Substitutions in a nanobody against a Brucella phage tail assembly protein

The surface that this nanobody covers on its target, a phage tail assembly protein from Brucella, consists mainly of helices and an adjoining loop, with hydrophobic side chains lying among charged ones. All structures and changes in binding described here are computed, not measured.

The target sequence is: MKTIQLDYPIEIDGKRIDALVLHRPKAKDMIAIGDHLPKIMALKDGDEDNAANMNADMFRAMVAFVGTLSDIGEVAAMELDFKDLIKGVEEATEVLGEPEASDGEEKTGA

The starting nanobody, numbered sequentially along its chain, is: QVQLVESGGGLVQPGRSLRLSCAASGYISGISGRAWYRQAPGKQRELVASIRLFGITDYADSVKGRFTISRDNGKNTVYLQMNSLKPEDTAVYYCNVGSERYWGQGTQVTVSS

Structure prediction before any mutation:
């Protein structure tokens, strides 16, 4: 699990949410986000200035992705500040791609 | 495999500017964040600046308004413009990609009279 602090906490039903707790995906999570993954993975080519990707379909995919892979769910994820949503997308992508082997921060000593 | 090479460090007087560059070899996903960290002698490595998807940036409080992170995806390069340098900015600066996944070897910045 990985915890992300929100720069802009939100309030849902009188409860303050100031962090996202990301979890390893279960099969149900992958089913829930499966139609969204191609859109998210298209961002892999590194064009953060790509205006074509700044559209409602992309942002819906991001909300589904972050909401499903976090403890807050999609309803709360709709309320995230855009900066925090982007943070969530990047970190959730790292969780999907990384095995939880014996972790050590890799220290190169260079 | 991604290799990161920093350049642009050096010795400068207080109040001057430096521009650090970090060139990457290999493929870097647009989703992966880029960042600069620094480590002064006897201190822990700390985040200085990061840049994410859609140009979203974060800065350490101690450098806000003085340092600017930017990137050029066409050259696979990330930059740190450091203005109004202070002696407390003296450190080895490290380029980072992918939430601490890939690191450069570091470039020394020394701010001294």

Each step modifies the best design so far, called the reference.

The first step puts arginine in place of Ile28, a residue in the binder's CDR1 loop with no stable target contact. In the model, the complex seems just as tightly bound, and the reference stands. Arg28 forms a salt bridge with target Glu94, perhaps offset by binder Ile56 losing touch with target Ile86.

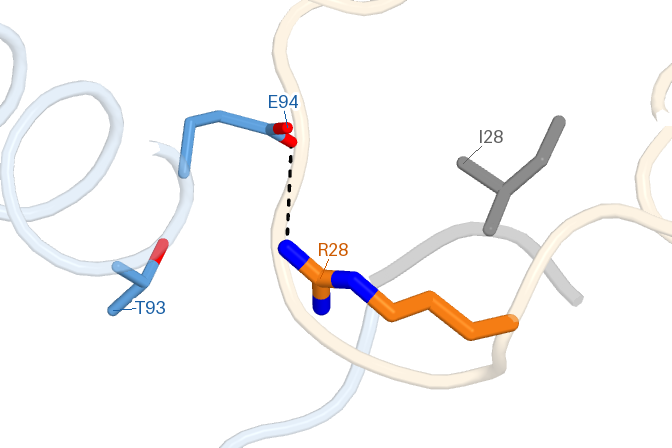
Arginine (orange) in place of Ile28 (gray), with target Thr93 and Glu94 (blue). Only one of the repeated predictions is pictured each time, with dashes for its possible hydrogen bonds; the text goes by what most predictions agree on, which may be fewer bonds.

Next come glutamine in place of Ser29, which has no regular partner, and arginine in place of Gly33, which grazes target Glu90. Predicted affinity is maintained, and neither is kept. The binder shifts and its Arg71 pairs with target Asp47, but neither new side chain gains a firm contact.

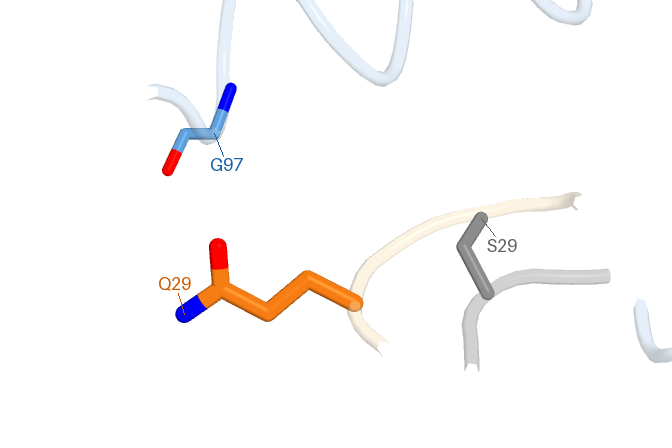
Glutamine in place of Ser29, with target Gly97.

Binder Ile31 rests against target Leu43 and Thr93. Histidine in its place is predicted to preserve affinity and is not adopted. The ring adds packing on target Ile40 and Met41 and a hydrogen bond to the Ile40 backbone, but binder Leu53 stops packing against target Glu90, possibly cancelling the benefit.

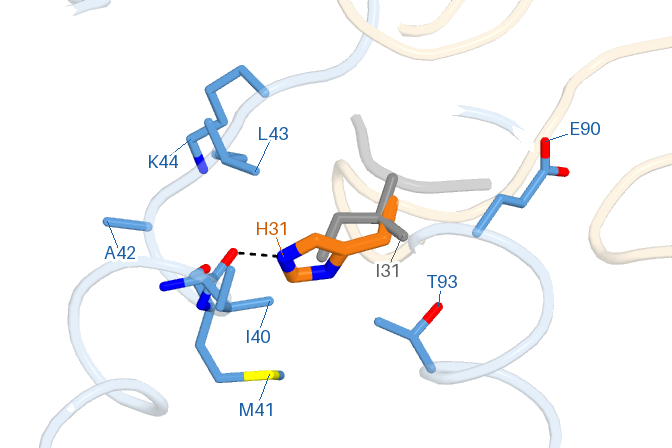
Histidine in place of Ile31, with target Ile40, Met41, Leu43 and Thr93.

Phenylalanine in place of the unengaged Ser29 is expected to make the binder neither tighter nor looser, so serine stays. The ring lies against target Gly97, which probably offers little surface to bury.

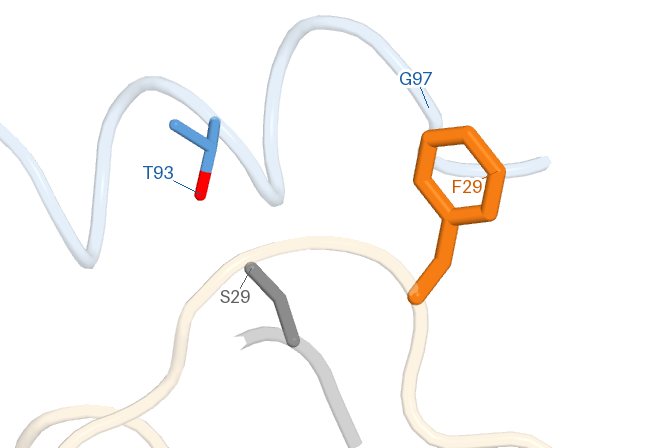
Phenylalanine in place of Ser29, with target Thr93 and Gly97.

Binder Tyr27 has no lasting contact, while Gly30 brushes target Lys44 and Asp45. If aspartate and phenylalanine take their respective places, predicted binding is comparable, leaving the reference unchanged. Phe30 meets target Leu43, Lys44, Asp45 and Asn50, but the binder moves and its Leu53 loses packing on target Glu90, apparently an even trade.

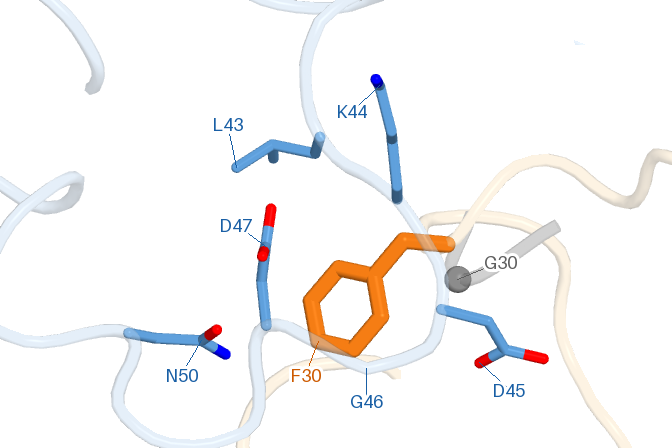
Phenylalanine in place of Gly30, with target Leu43, Lys44, Asp45 and Asn50.

Another step combines valine in place of Ile31, which touches target Leu43 and Thr93, with proline in place of CDR3 Ser99, which hydrogen-bonds to target Glu91. This leaves computed affinity as it is, and both are dropped. In a shifted pose, Val31 adds target Lys44 and Pro99 leans on Glu91, gains perhaps balanced by CDR2 losing contacts with target Glu90.

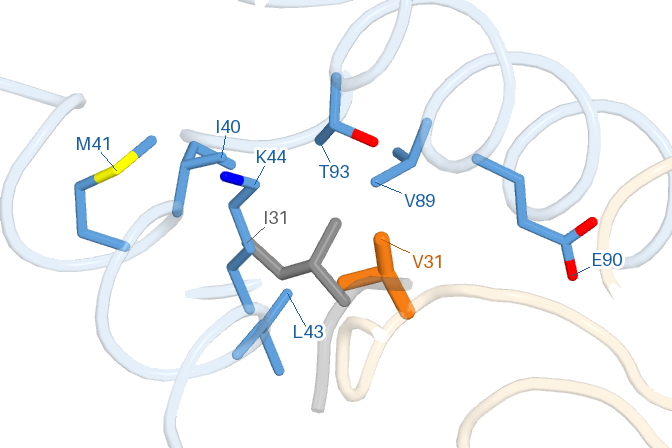
Valine in place of Ile31, with target Leu43, Lys44 and Thr93.

In CDR2, Arg52 lies against target Lys87 and forms a salt bridge with Glu90, while binder Leu53 touches target Leu43, Ile86 and Glu90. With histidine in place of Arg52 and tyrosine in place of Leu53, the modelled complex seems more tightly bound, and this design becomes the reference. His52 keeps the same neighbours, now hydrogen-bonding to Glu90. Tyr53 covers target Leu43 and Glu48 and hydrogen-bonds to the Lys44 backbone. As the binder resettles, its Phe54 exchanges target Met62 for Phe59, and its Asp58 gains a salt bridge to target Lys87. Tyrosine's ring and hydroxyl plausibly suit this partly polar site, though neither substitution can be credited alone.

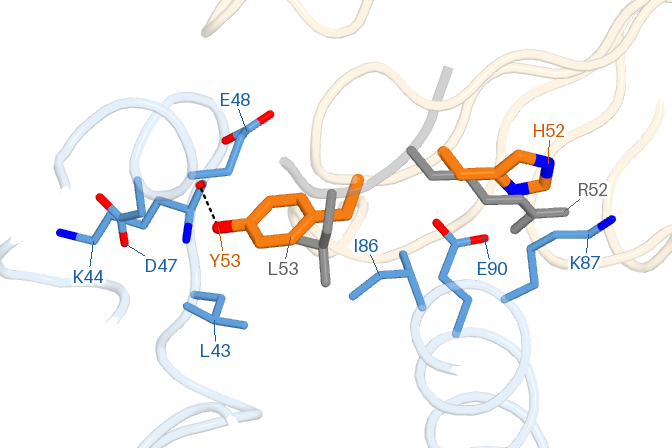
Histidine and tyrosine in place of Arg52 and Leu53, with target Leu43, Lys44, Glu48, Lys87 and Glu90.

The following step places aspartate at Gly55, which lacks a stable contact, and leucine at Ile56, which rests on target Lys83 and Ile86. Modelled affinity is maintained, and the reference holds. Leu56 also reaches target Phe82, but the pose changes. Binder Arg34 loses its salt bridge to target Asp45, Tyr53 its bond to target Lys44, and Phe54 its packing on target Glu48, which may offset the gain.

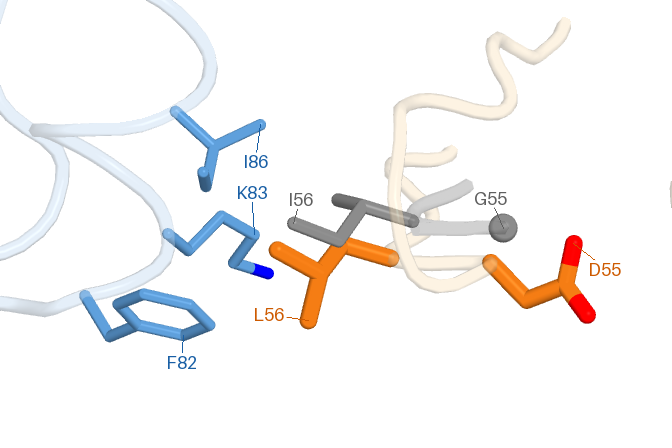
Aspartate and leucine in place of Gly55 and Ile56, with target Phe82, Lys83 and Ile86.

Binder Tyr53 engages target Leu43, Lys44 and Glu48, and its neighbour Phe54 sits among target Glu48, Met54, Phe59, Phe82 and Ile86. Serine in place of Tyr53 with asparagine in place of Phe54 is predicted to reduce affinity sharply, and both are discarded. No reliable pose emerges; small polar side chains presumably cannot fill the space the rings leave.

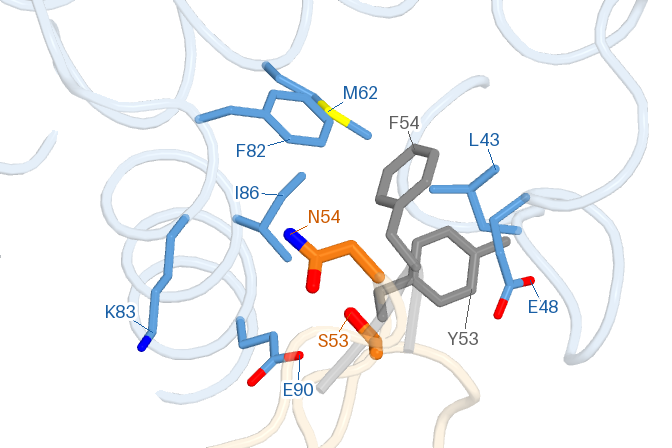
Serine and asparagine in place of Tyr53 and Phe54, overlaid on the earlier pose with target Leu43, Glu48, Phe82 and Ile86.

Histidine in place of Phe54 alone, in that same largely hydrophobic pocket, is expected to make a far looser binder, so phenylalanine remains. The variant cannot be placed with confidence. A smaller, polar ring is probably a poor match for this pocket, even though it is aromatic.

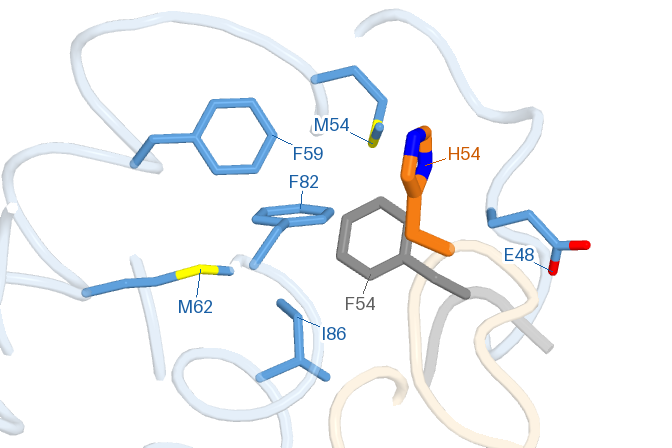
Histidine in place of Phe54, with target Met54, Phe59, Phe82 and Ile86.

Binder Arg34 forms a salt bridge with target Asp45. If lysine takes its place, predicted binding is better, and Lys34 joins the reference. The bridge persists, while binder Tyr53 and the Phe54 backbone gain hydrogen bonds with target Glu48. The slimmer cation may let CDR2 settle more closely.

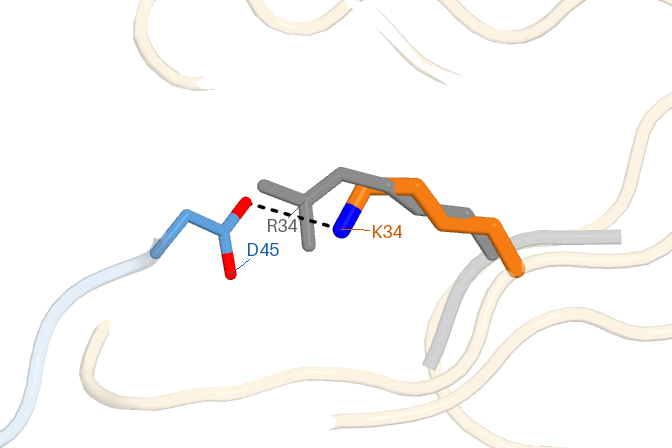
Lysine in place of Arg34, with target Asp45.

Arginine then goes in place of both Ile31, which touches target Leu43, and His52, which contacts target Lys87 and Glu90. This weakens computed affinity and is not carried forward. Arg31 pairs with target Glu98, and Arg52 with target Glu90 and Glu91. However, the binder shifts, and its Tyr53 loses hydrogen bonds to the target backbone at Lys44 and Glu48. The new salt bridges apparently do not repay that disturbance.

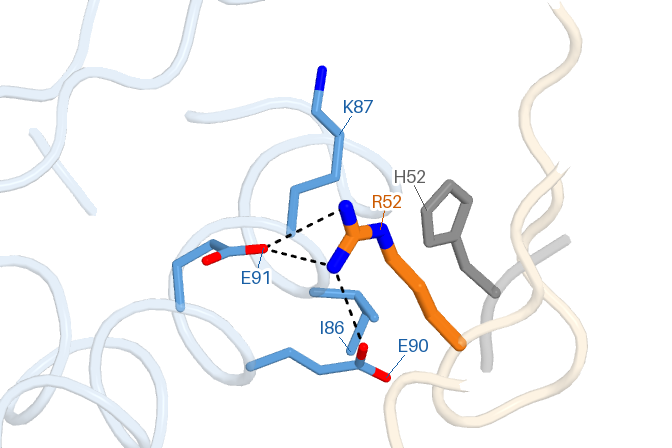
Arginine in place of His52, with target Ile86, Lys87, Glu90 and Glu91.

With proline in place of Ile31, whose partner is still target Leu43, the predicted complex seems more tightly bound, and the reference takes up Pro31. Its ring nestles against target Ile40, Leu43 and Val89, and binder Ser29 and Gly30 now hydrogen-bond to the backbone of target Met41, although Tyr53 gives up its bond to target Glu48. Proline restricts the backbone and may hold CDR1 in a shape suited to this pairing.

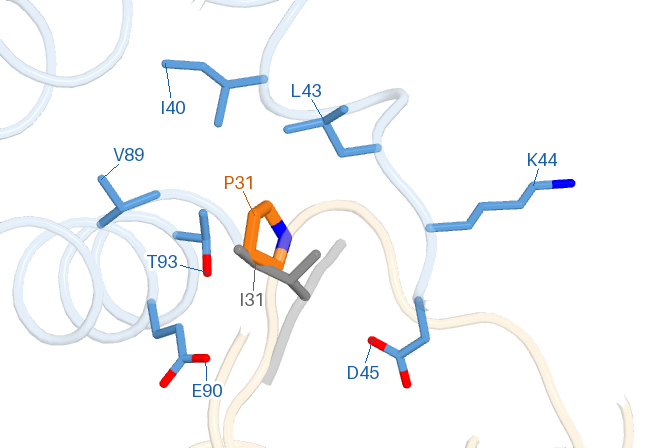
Proline in place of Ile31, with target Ile40, Leu43 and Val89.

Next are phenylalanine in place of Gly30, now bonded backbone to backbone with target Met41, and tryptophan in place of Ile56, beside target Lys83 and Ile86. Predicted affinity worsens greatly, and both are rejected. No dependable pose is found. Either ring could crowd the interface; Phe30 was tolerated earlier, but before CDR1 paired with Met41.

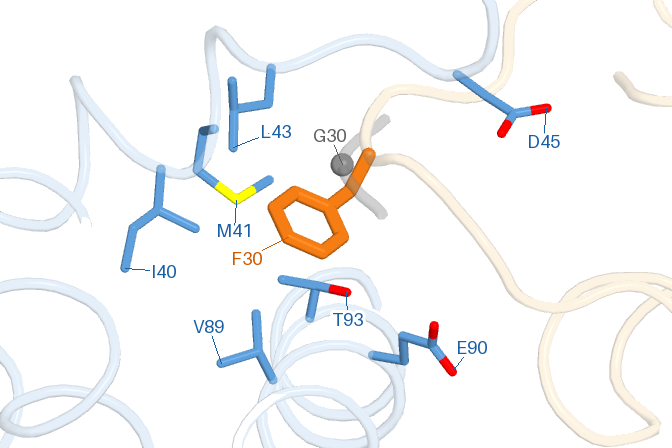
Phenylalanine in place of Gly30, with target Ile40, Met41 and Leu43.

Binder Asp58 bridges target Lys83 and Lys87 while lying near the like charge of target Asp7. Isoleucine in its place is predicted to reduce affinity severely, so aspartate stays. The bound arrangement becomes uncertain, suggesting that the salt bridges matter more than any repulsion from Asp7.

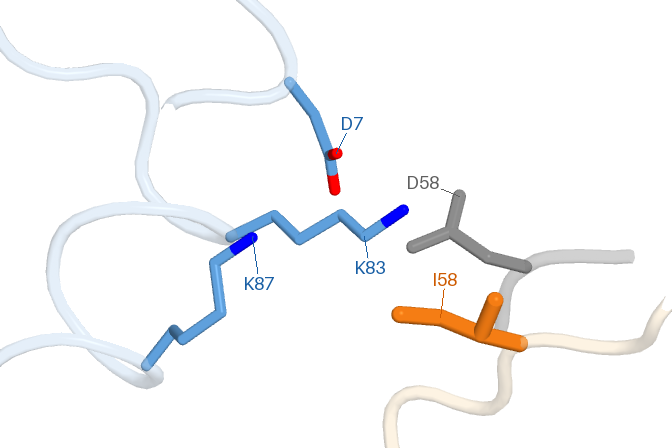
Isoleucine in place of Asp58, with target Asp7, Lys83 and Lys87.

Arginine in place of Tyr53, which lies across target Leu43, Lys44 and Glu48, is expected to make a looser binder and is set aside. Arg53 keeps the hydrogen bond to Lys44 and forms salt bridges with target Asp45 and Glu48. Yet it leaves Leu43, and binder Pro31 parts from target Val89. Hydrophobic packing seems worth more here than added charge pairs.

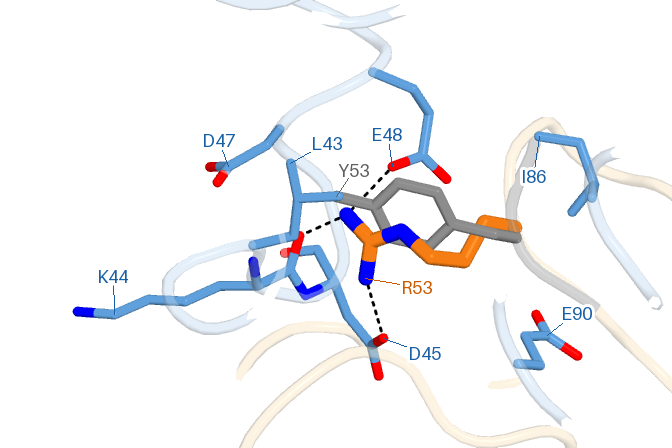
Arginine in place of Tyr53, with target Leu43, Lys44, Asp45 and Glu48.

Binder Gly55 now skims target Glu48, and Ile56 still rests on target Lys83 and Ile86. If aspartate and leucine again take their respective places, computed binding is better, and both enter the reference. Leu56 adds target Phe82, while Asp55 hardly engages. The backbone of binder Thr57 bonds to target Lys83, and binder Arg71 pairs with target Asp45, though binder Ser32 loses a hydrogen bond to target Glu94. The same pair was neutral before Lys34 and Pro31 arrived, so these may steady the pose enough for the extra packing to count.

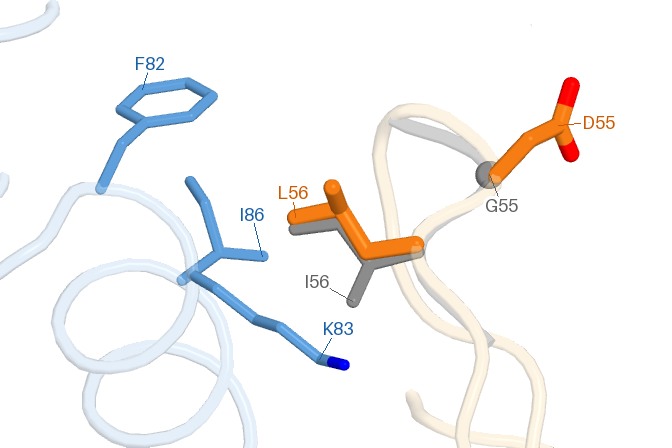
Aspartate and leucine in place of Gly55 and Ile56, with target Phe82, Lys83 and Ile86.

A further step puts serine in place of His52, which contacts target Lys87 and Glu90, and arginine in place of Leu56, which touches target Phe82, Lys83 and Ile86. This greatly weakens predicted affinity, and neither is retained. With no trustworthy pose, lost packing at position 52 and repulsion between Arg56 and target Lys83 are both possible causes.

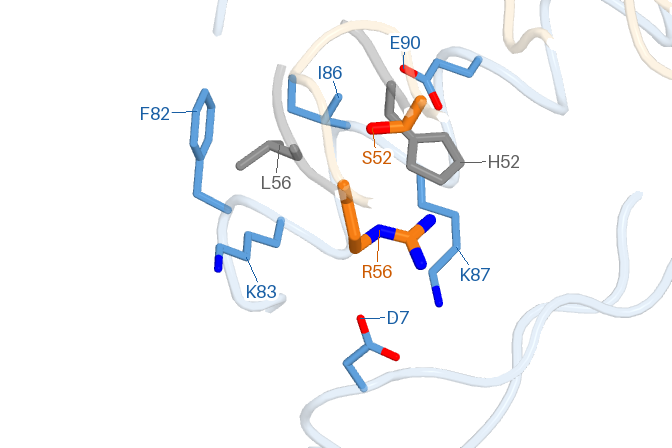
Serine and arginine in place of His52 and Leu56, with target Phe82, Lys83, Lys87 and Glu90.

The backbone of binder Gly30 hydrogen-bonds to those of target Met41 and Leu43. With tyrosine in its place, the modelled complex seems much more loosely bound, and glycine is kept. Tyr30 lies instead on target Thr93 and Glu94, hydrogen-bonding to the latter, and binder Ser29 also loses its bond to Met41. Once the backbones are paired, there appears to be little room for a ring.

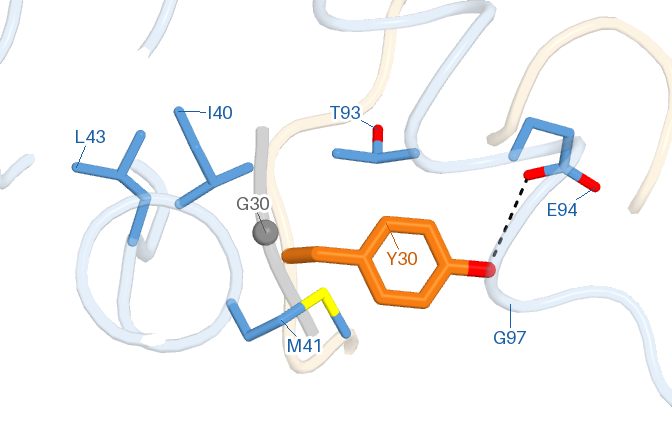
Tyrosine in place of Gly30, with target Met41, Leu43, Thr93 and Glu94.

The best design carries Pro31, Lys34, His52, Tyr53, Asp55 and Leu56. It is predicted to bind far better than the starting nanobody, through a confidently modelled interface.

Its sequence is: QVQLVESGGGLVQPGRSLRLSCAASGYISGPSGKAWYRQAPGKQRELVASIHYFDLTDYADSVKGRFTISRDNGKNTVYLQMNSLKPEDTAVYYCNVGSERYWGQGTQVTVSS

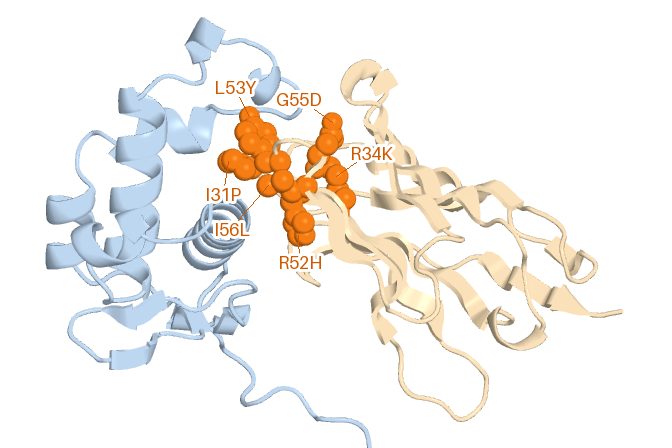
The whole final complex, with the target pale blue, the binder pale orange and the substituted side chains as orange spheres.

The predictions favor an interface centred on CDR2. Binder position 54 wants a hydrophobic ring among target Met54, Phe59, Phe82 and Ile86, supported by an aliphatic residue such as leucine at 56. Tyrosine at 53 combines packing on target Leu43 with a hydrogen bond to the target backbone, alongside histidine at 52 facing target Glu90. Charge is favored at particular sites: aspartate at 58 for target Lys83 and Lys87, and lysine at 34 for target Asp45. In CDR1, glycine at 30 and proline at 31 support backbone pairing with target Met41.

The predictions disfavor polar residues at 54, loss of the acid at 58, bulk at 30 once that pairing exists, and arginines that gain salt bridges at the expense of existing contacts. Added contacts from positions 28 and 29 to target Glu94 and Gly97 bring no evident gain, while a neutral substitution can merit another look after the rest of the interface changes.